# Designing a nanobody against glycine cleavage system H protein

The target is the lipoyl-binding domain of glycine cleavage system H protein from Teredinibacter turnerae.

Target sequence: TVTIGITDHAQEALGDVVFVETPEVGSQVSAGEEAGVVESVKAASDIYSPVTGEVIAVNELLEEAPETVNESPYDEGWFFKVK

Starting nanobody, numbered sequentially along the chain: QVQLVESGGGLVQPGGSLRLSCAASGFPLDSSSVRALGWFRQAPGQGLEAVAAIFIRAGKIYYADSVKGRFTISRDNSKNTLYLQMNSLRAEDTAVYYCAAMFEDPYRTYYEWDYWGQGTLVTVSS

All structures and binding effects here are predictions, and experiments might show something different.

## 1. A58T

What does A58T do in the nanobody's CDR2? Predicted affinity is higher, and this variant becomes the current lead. Alanine touches target F19, whereas threonine rests against target V37 and E39 and hydrogen bonds to E39. Giving that carboxylate a hydroxyl partner probably helps, though binder Y62 and T109 also gain contacts.

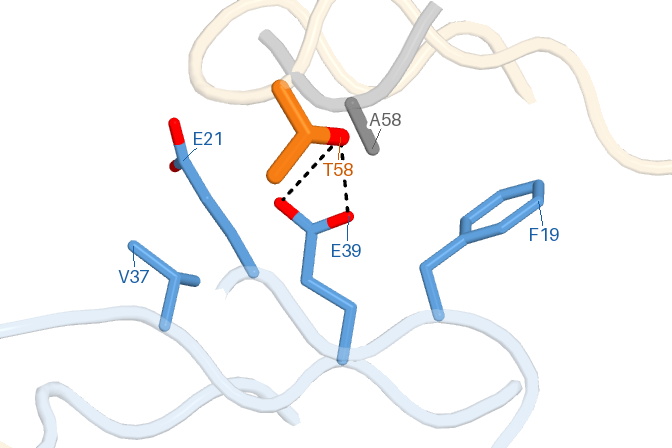
A58T is shown near target F19, E21, V37 and E39, with the old side chain gray, the new one orange and target residues blue. Throughout, dashed lines are the polar contacts of just the one model drawn; the discussion ignores those that don't recur across predictions.

## 2. E112R

What if E112R reverses a charge in CDR3? Predicted affinity is much lower. The glutamate only grazes target K42 and A43, and the variant cannot be placed reliably on the target. Repulsion between arginine and target K42 is possible, but such slight contacts leave the loss largely unexplained.

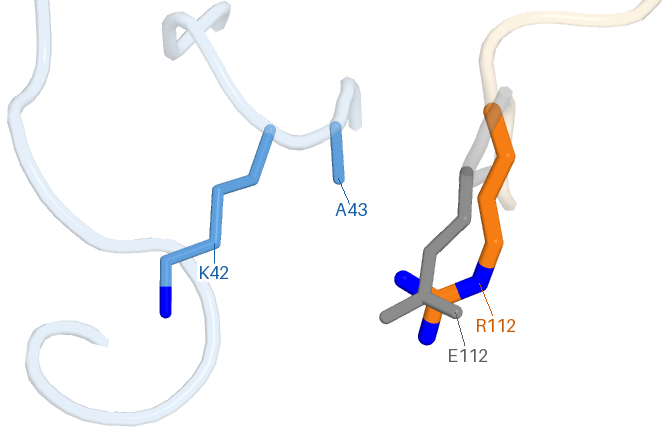
E112R is shown beside target K42 and A43.

## 3. F55P

How does CDR2 respond to F55P? The variant has far lower predicted affinity and no dependable bound structure. Phenylalanine lies against target V18, F19 and E39. Proline probably gives up that broad contact, and its ring may also distort the binder's backbone.

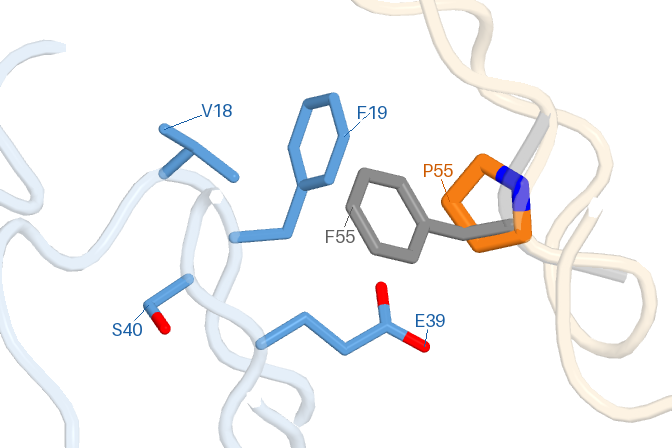
F55P is overlaid on the earlier design's pose, near target V18, F19, E39 and S40.

## 4. F55Y/R57N/T109V

What happens when F55Y/R57N/T109V alters CDR2 and CDR3 together? Predicted affinity is much lower, and the binding arrangement is uncertain. In the current lead, F55 covers target V18, F19 and E39, R57 forms salt bridges with target E34 and D46, and T109 bonds through its backbone to target S45 and D46. Losing the positive charge is a plausible cause, but this variant cannot separate the mutations.

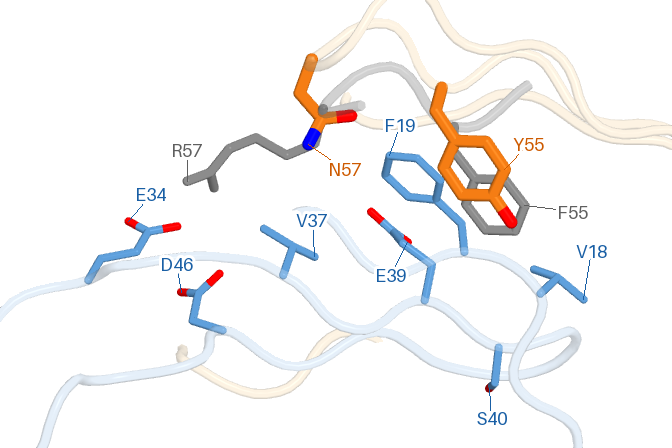
F55Y and R57N are shown with target V18, F19, E34, V37, E39 and D46.

## 5. Y111S

Does Y111S, a smaller side chain in CDR3, make a difference? Predicted affinity is about the same, so the current lead keeps tyrosine. Serine loses the packing against target A44 but preserves the hydrogen bond between their backbones. The aromatic ring therefore seems dispensable.

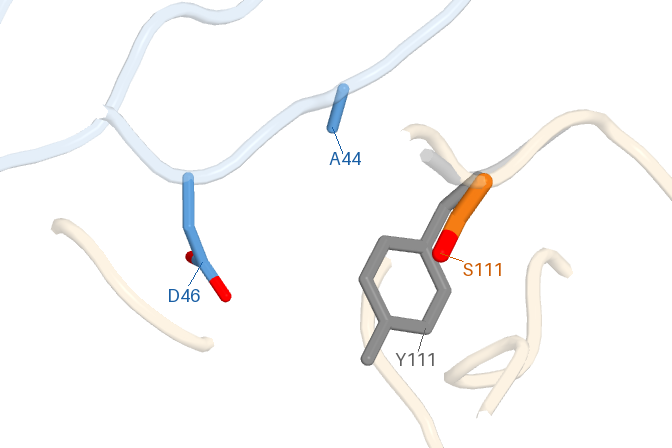
Y111S is shown beside target A44 and D46.

## 6. R57K

What comes of R57K, exchanging one positive CDR2 residue for another? It gives higher predicted affinity and is carried forward. Like arginine, lysine pairs with target E34 and D46 and leans on target V37. Binder T58 newly reaches target E21, so the loop may settle more favorably, but lysine's own contacts do not explain the gain.

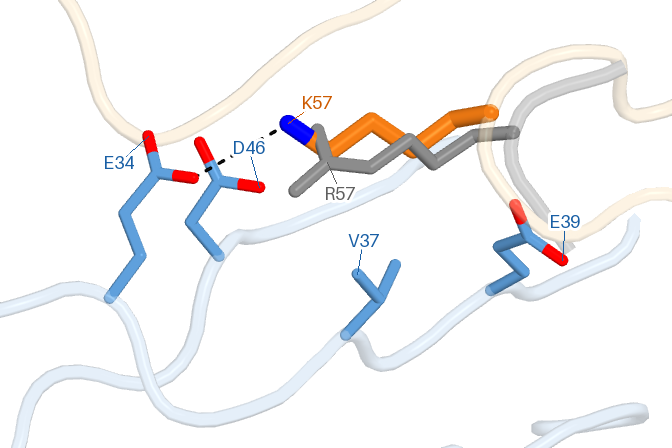
R57K is shown among target E34, V37, E39 and D46.

## 7. T109E

How does T109E, adding an acid to CDR3, fare? Predicted affinity barely moves, and the mutation is left behind. Glutamate retains the backbone hydrogen bonds to target S45 and D46 and the contact with target Y48. Bonds made by the backbone can survive a side-chain swap, which may explain the tolerance.

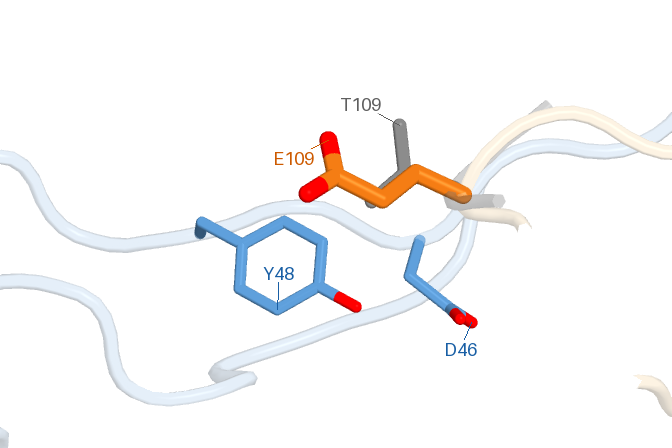
T109E is shown near target D46 and Y48.

## 8. K57N

What does K57N do on its own? Predicted affinity falls far below that of the current lead, and no convincing complex emerges. Short, neutral asparagine cannot reproduce lysine's salt bridges to target E34 and D46. Since arginine also makes them, this position appears to need reach and positive charge.

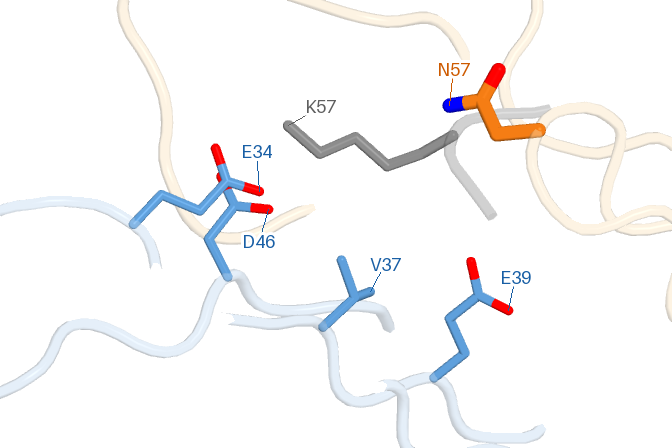
K57N is shown with target E34, V37, E39 and D46.

## 9. Y111M

And if Y111M puts a flexible, nonpolar chain into CDR3? Predicted affinity is higher, making this the current lead. Methionine keeps both the backbone bond and the packing with target A44. Elsewhere, binder R35 gains contact with target A44 and binder Y110 with target S45, while binder M102 and T109 lose contacts. A better overall fit is possible, but no single contact accounts for it.

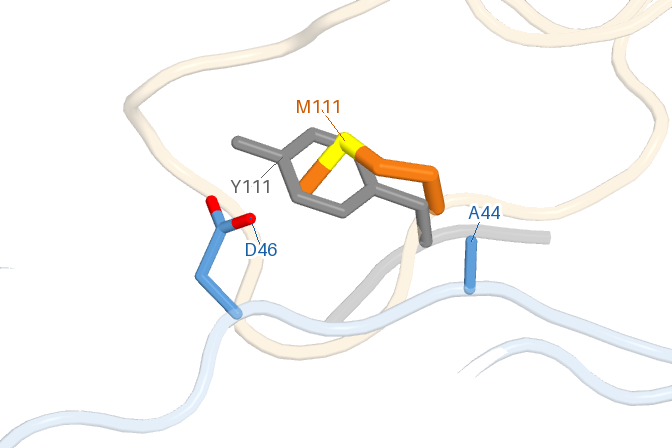
Y111M is shown beside target A44 and D46.

## 10. R35L

What follows from R35L in CDR1? The result is much lower predicted affinity, with no trustworthy placement on the target. Arginine touches target A44 and forms a salt bridge with target D46. Leucine offers nonpolar bulk but no charge, so the lost pairing is a likely cause.

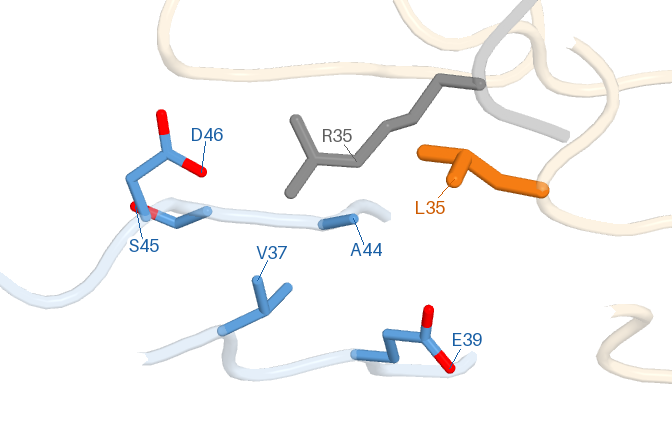
R35L is shown near target V37, E39, A44, S45 and D46.

## 11. R35Q

How about the polar alternative, R35Q? Predicted affinity is again far lower, and the complex is unresolved. Glutamine can donate hydrogen bonds but cannot replace the salt bridge to target D46, which suggests that polarity alone is insufficient.

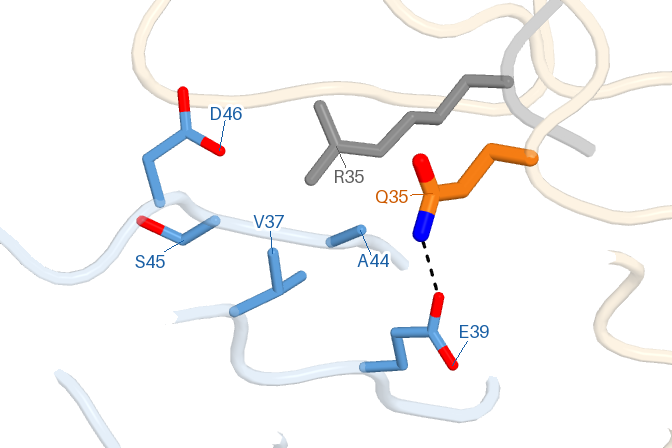
R35Q is shown with target V37, E39, A44, S45 and D46.

## 12. R35H

Where does R35H leave the design? Its predicted affinity is much lower as well. Histidine still touches target A44 and hydrogen bonds to target E39, but the salt bridge to target D46 is gone. New contacts from binder T109 and Y110 do not compensate. Histidine is shorter and mostly neutral, so all three replacements point to arginine's charge and length.

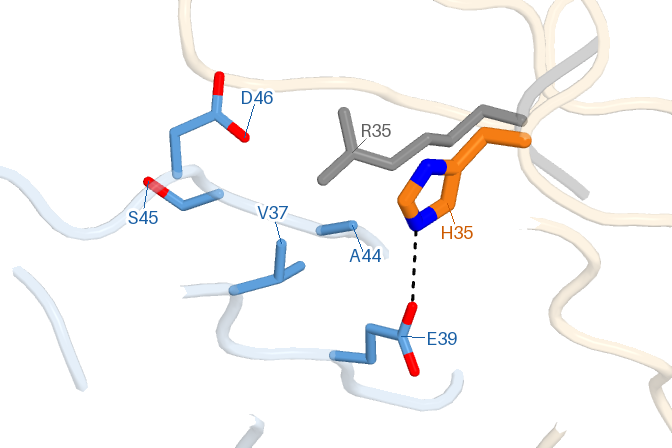
R35H is shown among target V37, E39, A44, S45 and D46.

## 13. T109D

What is the effect of T109D, a shorter acid in CDR3? Predicted affinity is essentially unchanged, and threonine stays. Both residues hydrogen bond through their backbone to target S45. As with glutamate, the side chain seems to matter little.

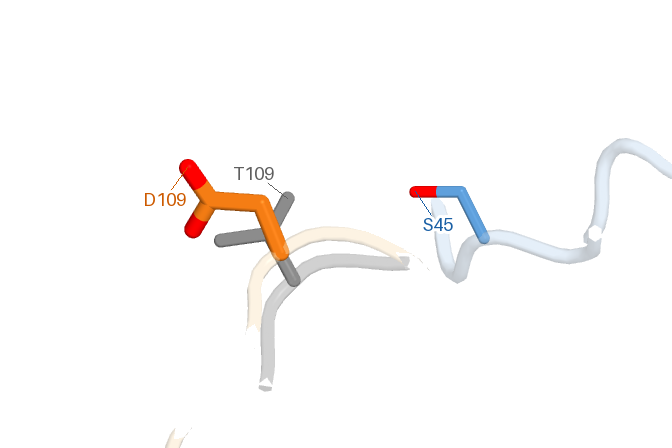
T109D is shown beside target S45.

## 14. F55P/K60E/T109I

How does the combination F55P/K60E/T109I compare? Predicted affinity is far lower, with no reliable binding geometry. In the current lead, F55 meets target V18 and E39, K60 meets target F19, and T109 bonds to target S45. F55P alone is already damaging and could suffice, leaving the other mutations' effects unknown.

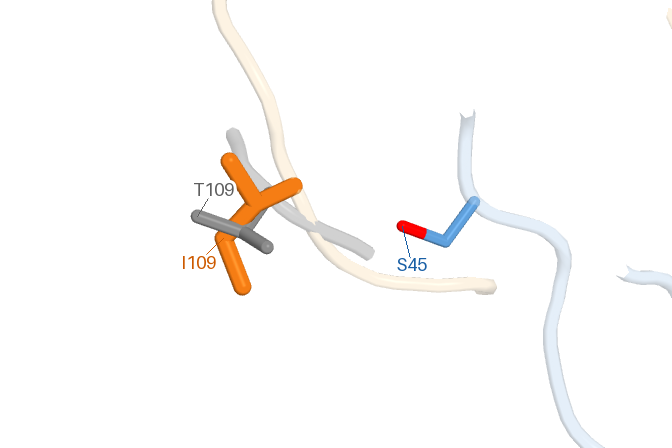
T109I is shown near target S45, with the variant overlaid on the earlier design's pose.

## 15. K57Y/M111T/W113Q

What does K57Y/M111T/W113Q bring? This variant has much lower predicted affinity, and its position on the target is unclear. It replaces the lysine that pairs with target E34 and D46, the methionine against target A44, and the tryptophan that touches target K42 and bonds to the backbone of target V41. Charge loss would fit the K57N result, though any of these mutations may contribute.

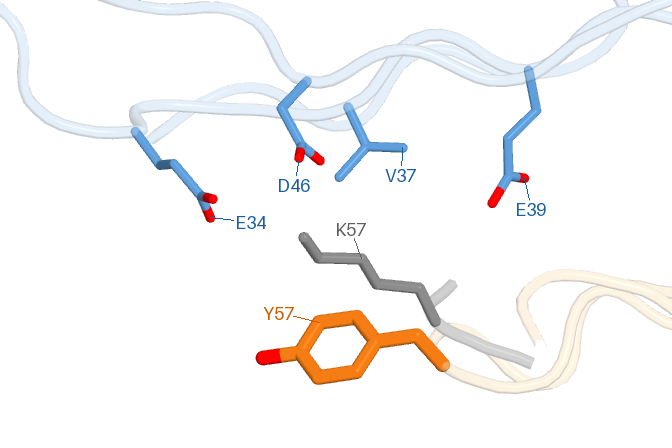
K57Y is overlaid on the earlier design's pose, near target E34, V37, E39 and D46.

## 16. K60F/Y110F/W113F

What happens when K60F/Y110F/W113F puts phenylalanines into CDR2 and CDR3? Predicted affinity is higher, and all three join the current lead. Binder F60 keeps contact with target F19 and adds V18. Binder F110 adds target A10 to tyrosine's contacts with target A13, L14 and S45. Binder F113 stays against target K42 but loses the hydrogen bond to target V41. Meanwhile, packing on target A44 passes from binder M111 to M102. Wider nonpolar coverage may explain the gain, but no one mutation can take the credit.

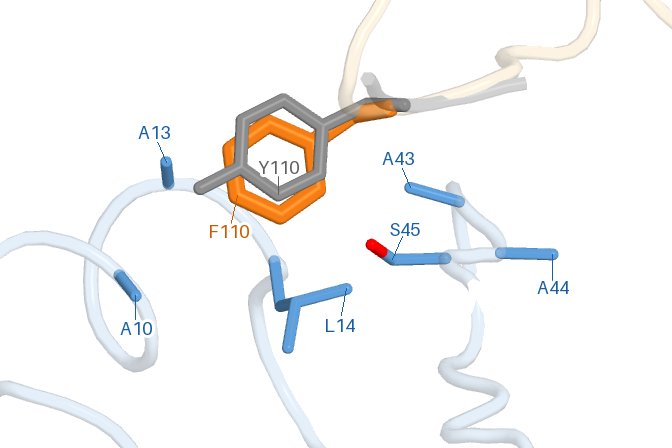
Y110F is shown with target A10, A13, L14, A43, A44 and S45.

## What this target wants from a binder

The best design carries R57K/A58T/K60F/Y110F/Y111M/W113F. Its predicted affinity is far higher than the starting nanobody's, and its interface is modelled with confidence.

Final sequence: QVQLVESGGGLVQPGGSLRLSCAASGFPLDSSSVRALGWFRQAPGQGLEAVAAIFIKTGFIYYADSVKGRFTISRDNSKNTLYLQMNSLRAEDTAVYYCAAMFEDPYRTFMEFDYWGQGTLVTVSS

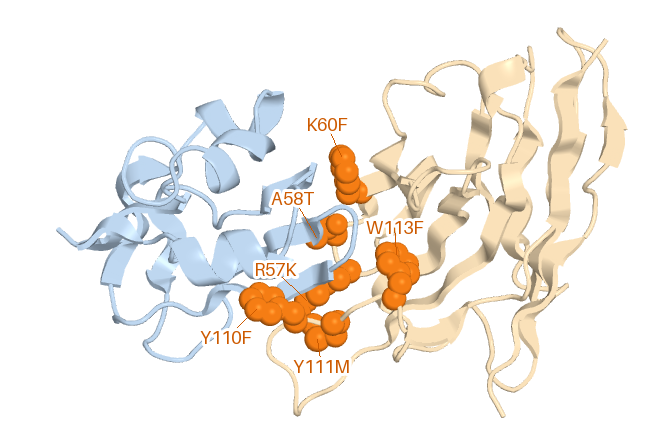
The final complex shows the target in pale blue and the binder in pale orange, with side chains that differ from the start as orange spheres.

The predictions favor long, positive side chains facing the target's acids: binder R35 against target D46, and binder K57, in preference to arginine, against target E34 and D46. They also favor threonine at binder position 58, offering a hydroxyl to target E39.

Around these polar contacts, they favor nonpolar packing. Binder F55, F60 and Y62 together cover target V18, F19, E39 and V41, binder F110 meets the helical target residues A10, A13 and L14, and binder F113 lies against target K42. The phenylalanines at 60, 110 and 113 are supported only as a set. Binder positions 109 and 111 bond through their backbones and tolerate more variety, with methionine preferred at 111.

The changes to avoid, by these predictions, are removing the positive charge at binder position 35 or 57, placing proline at 55, and turning E112 into arginine.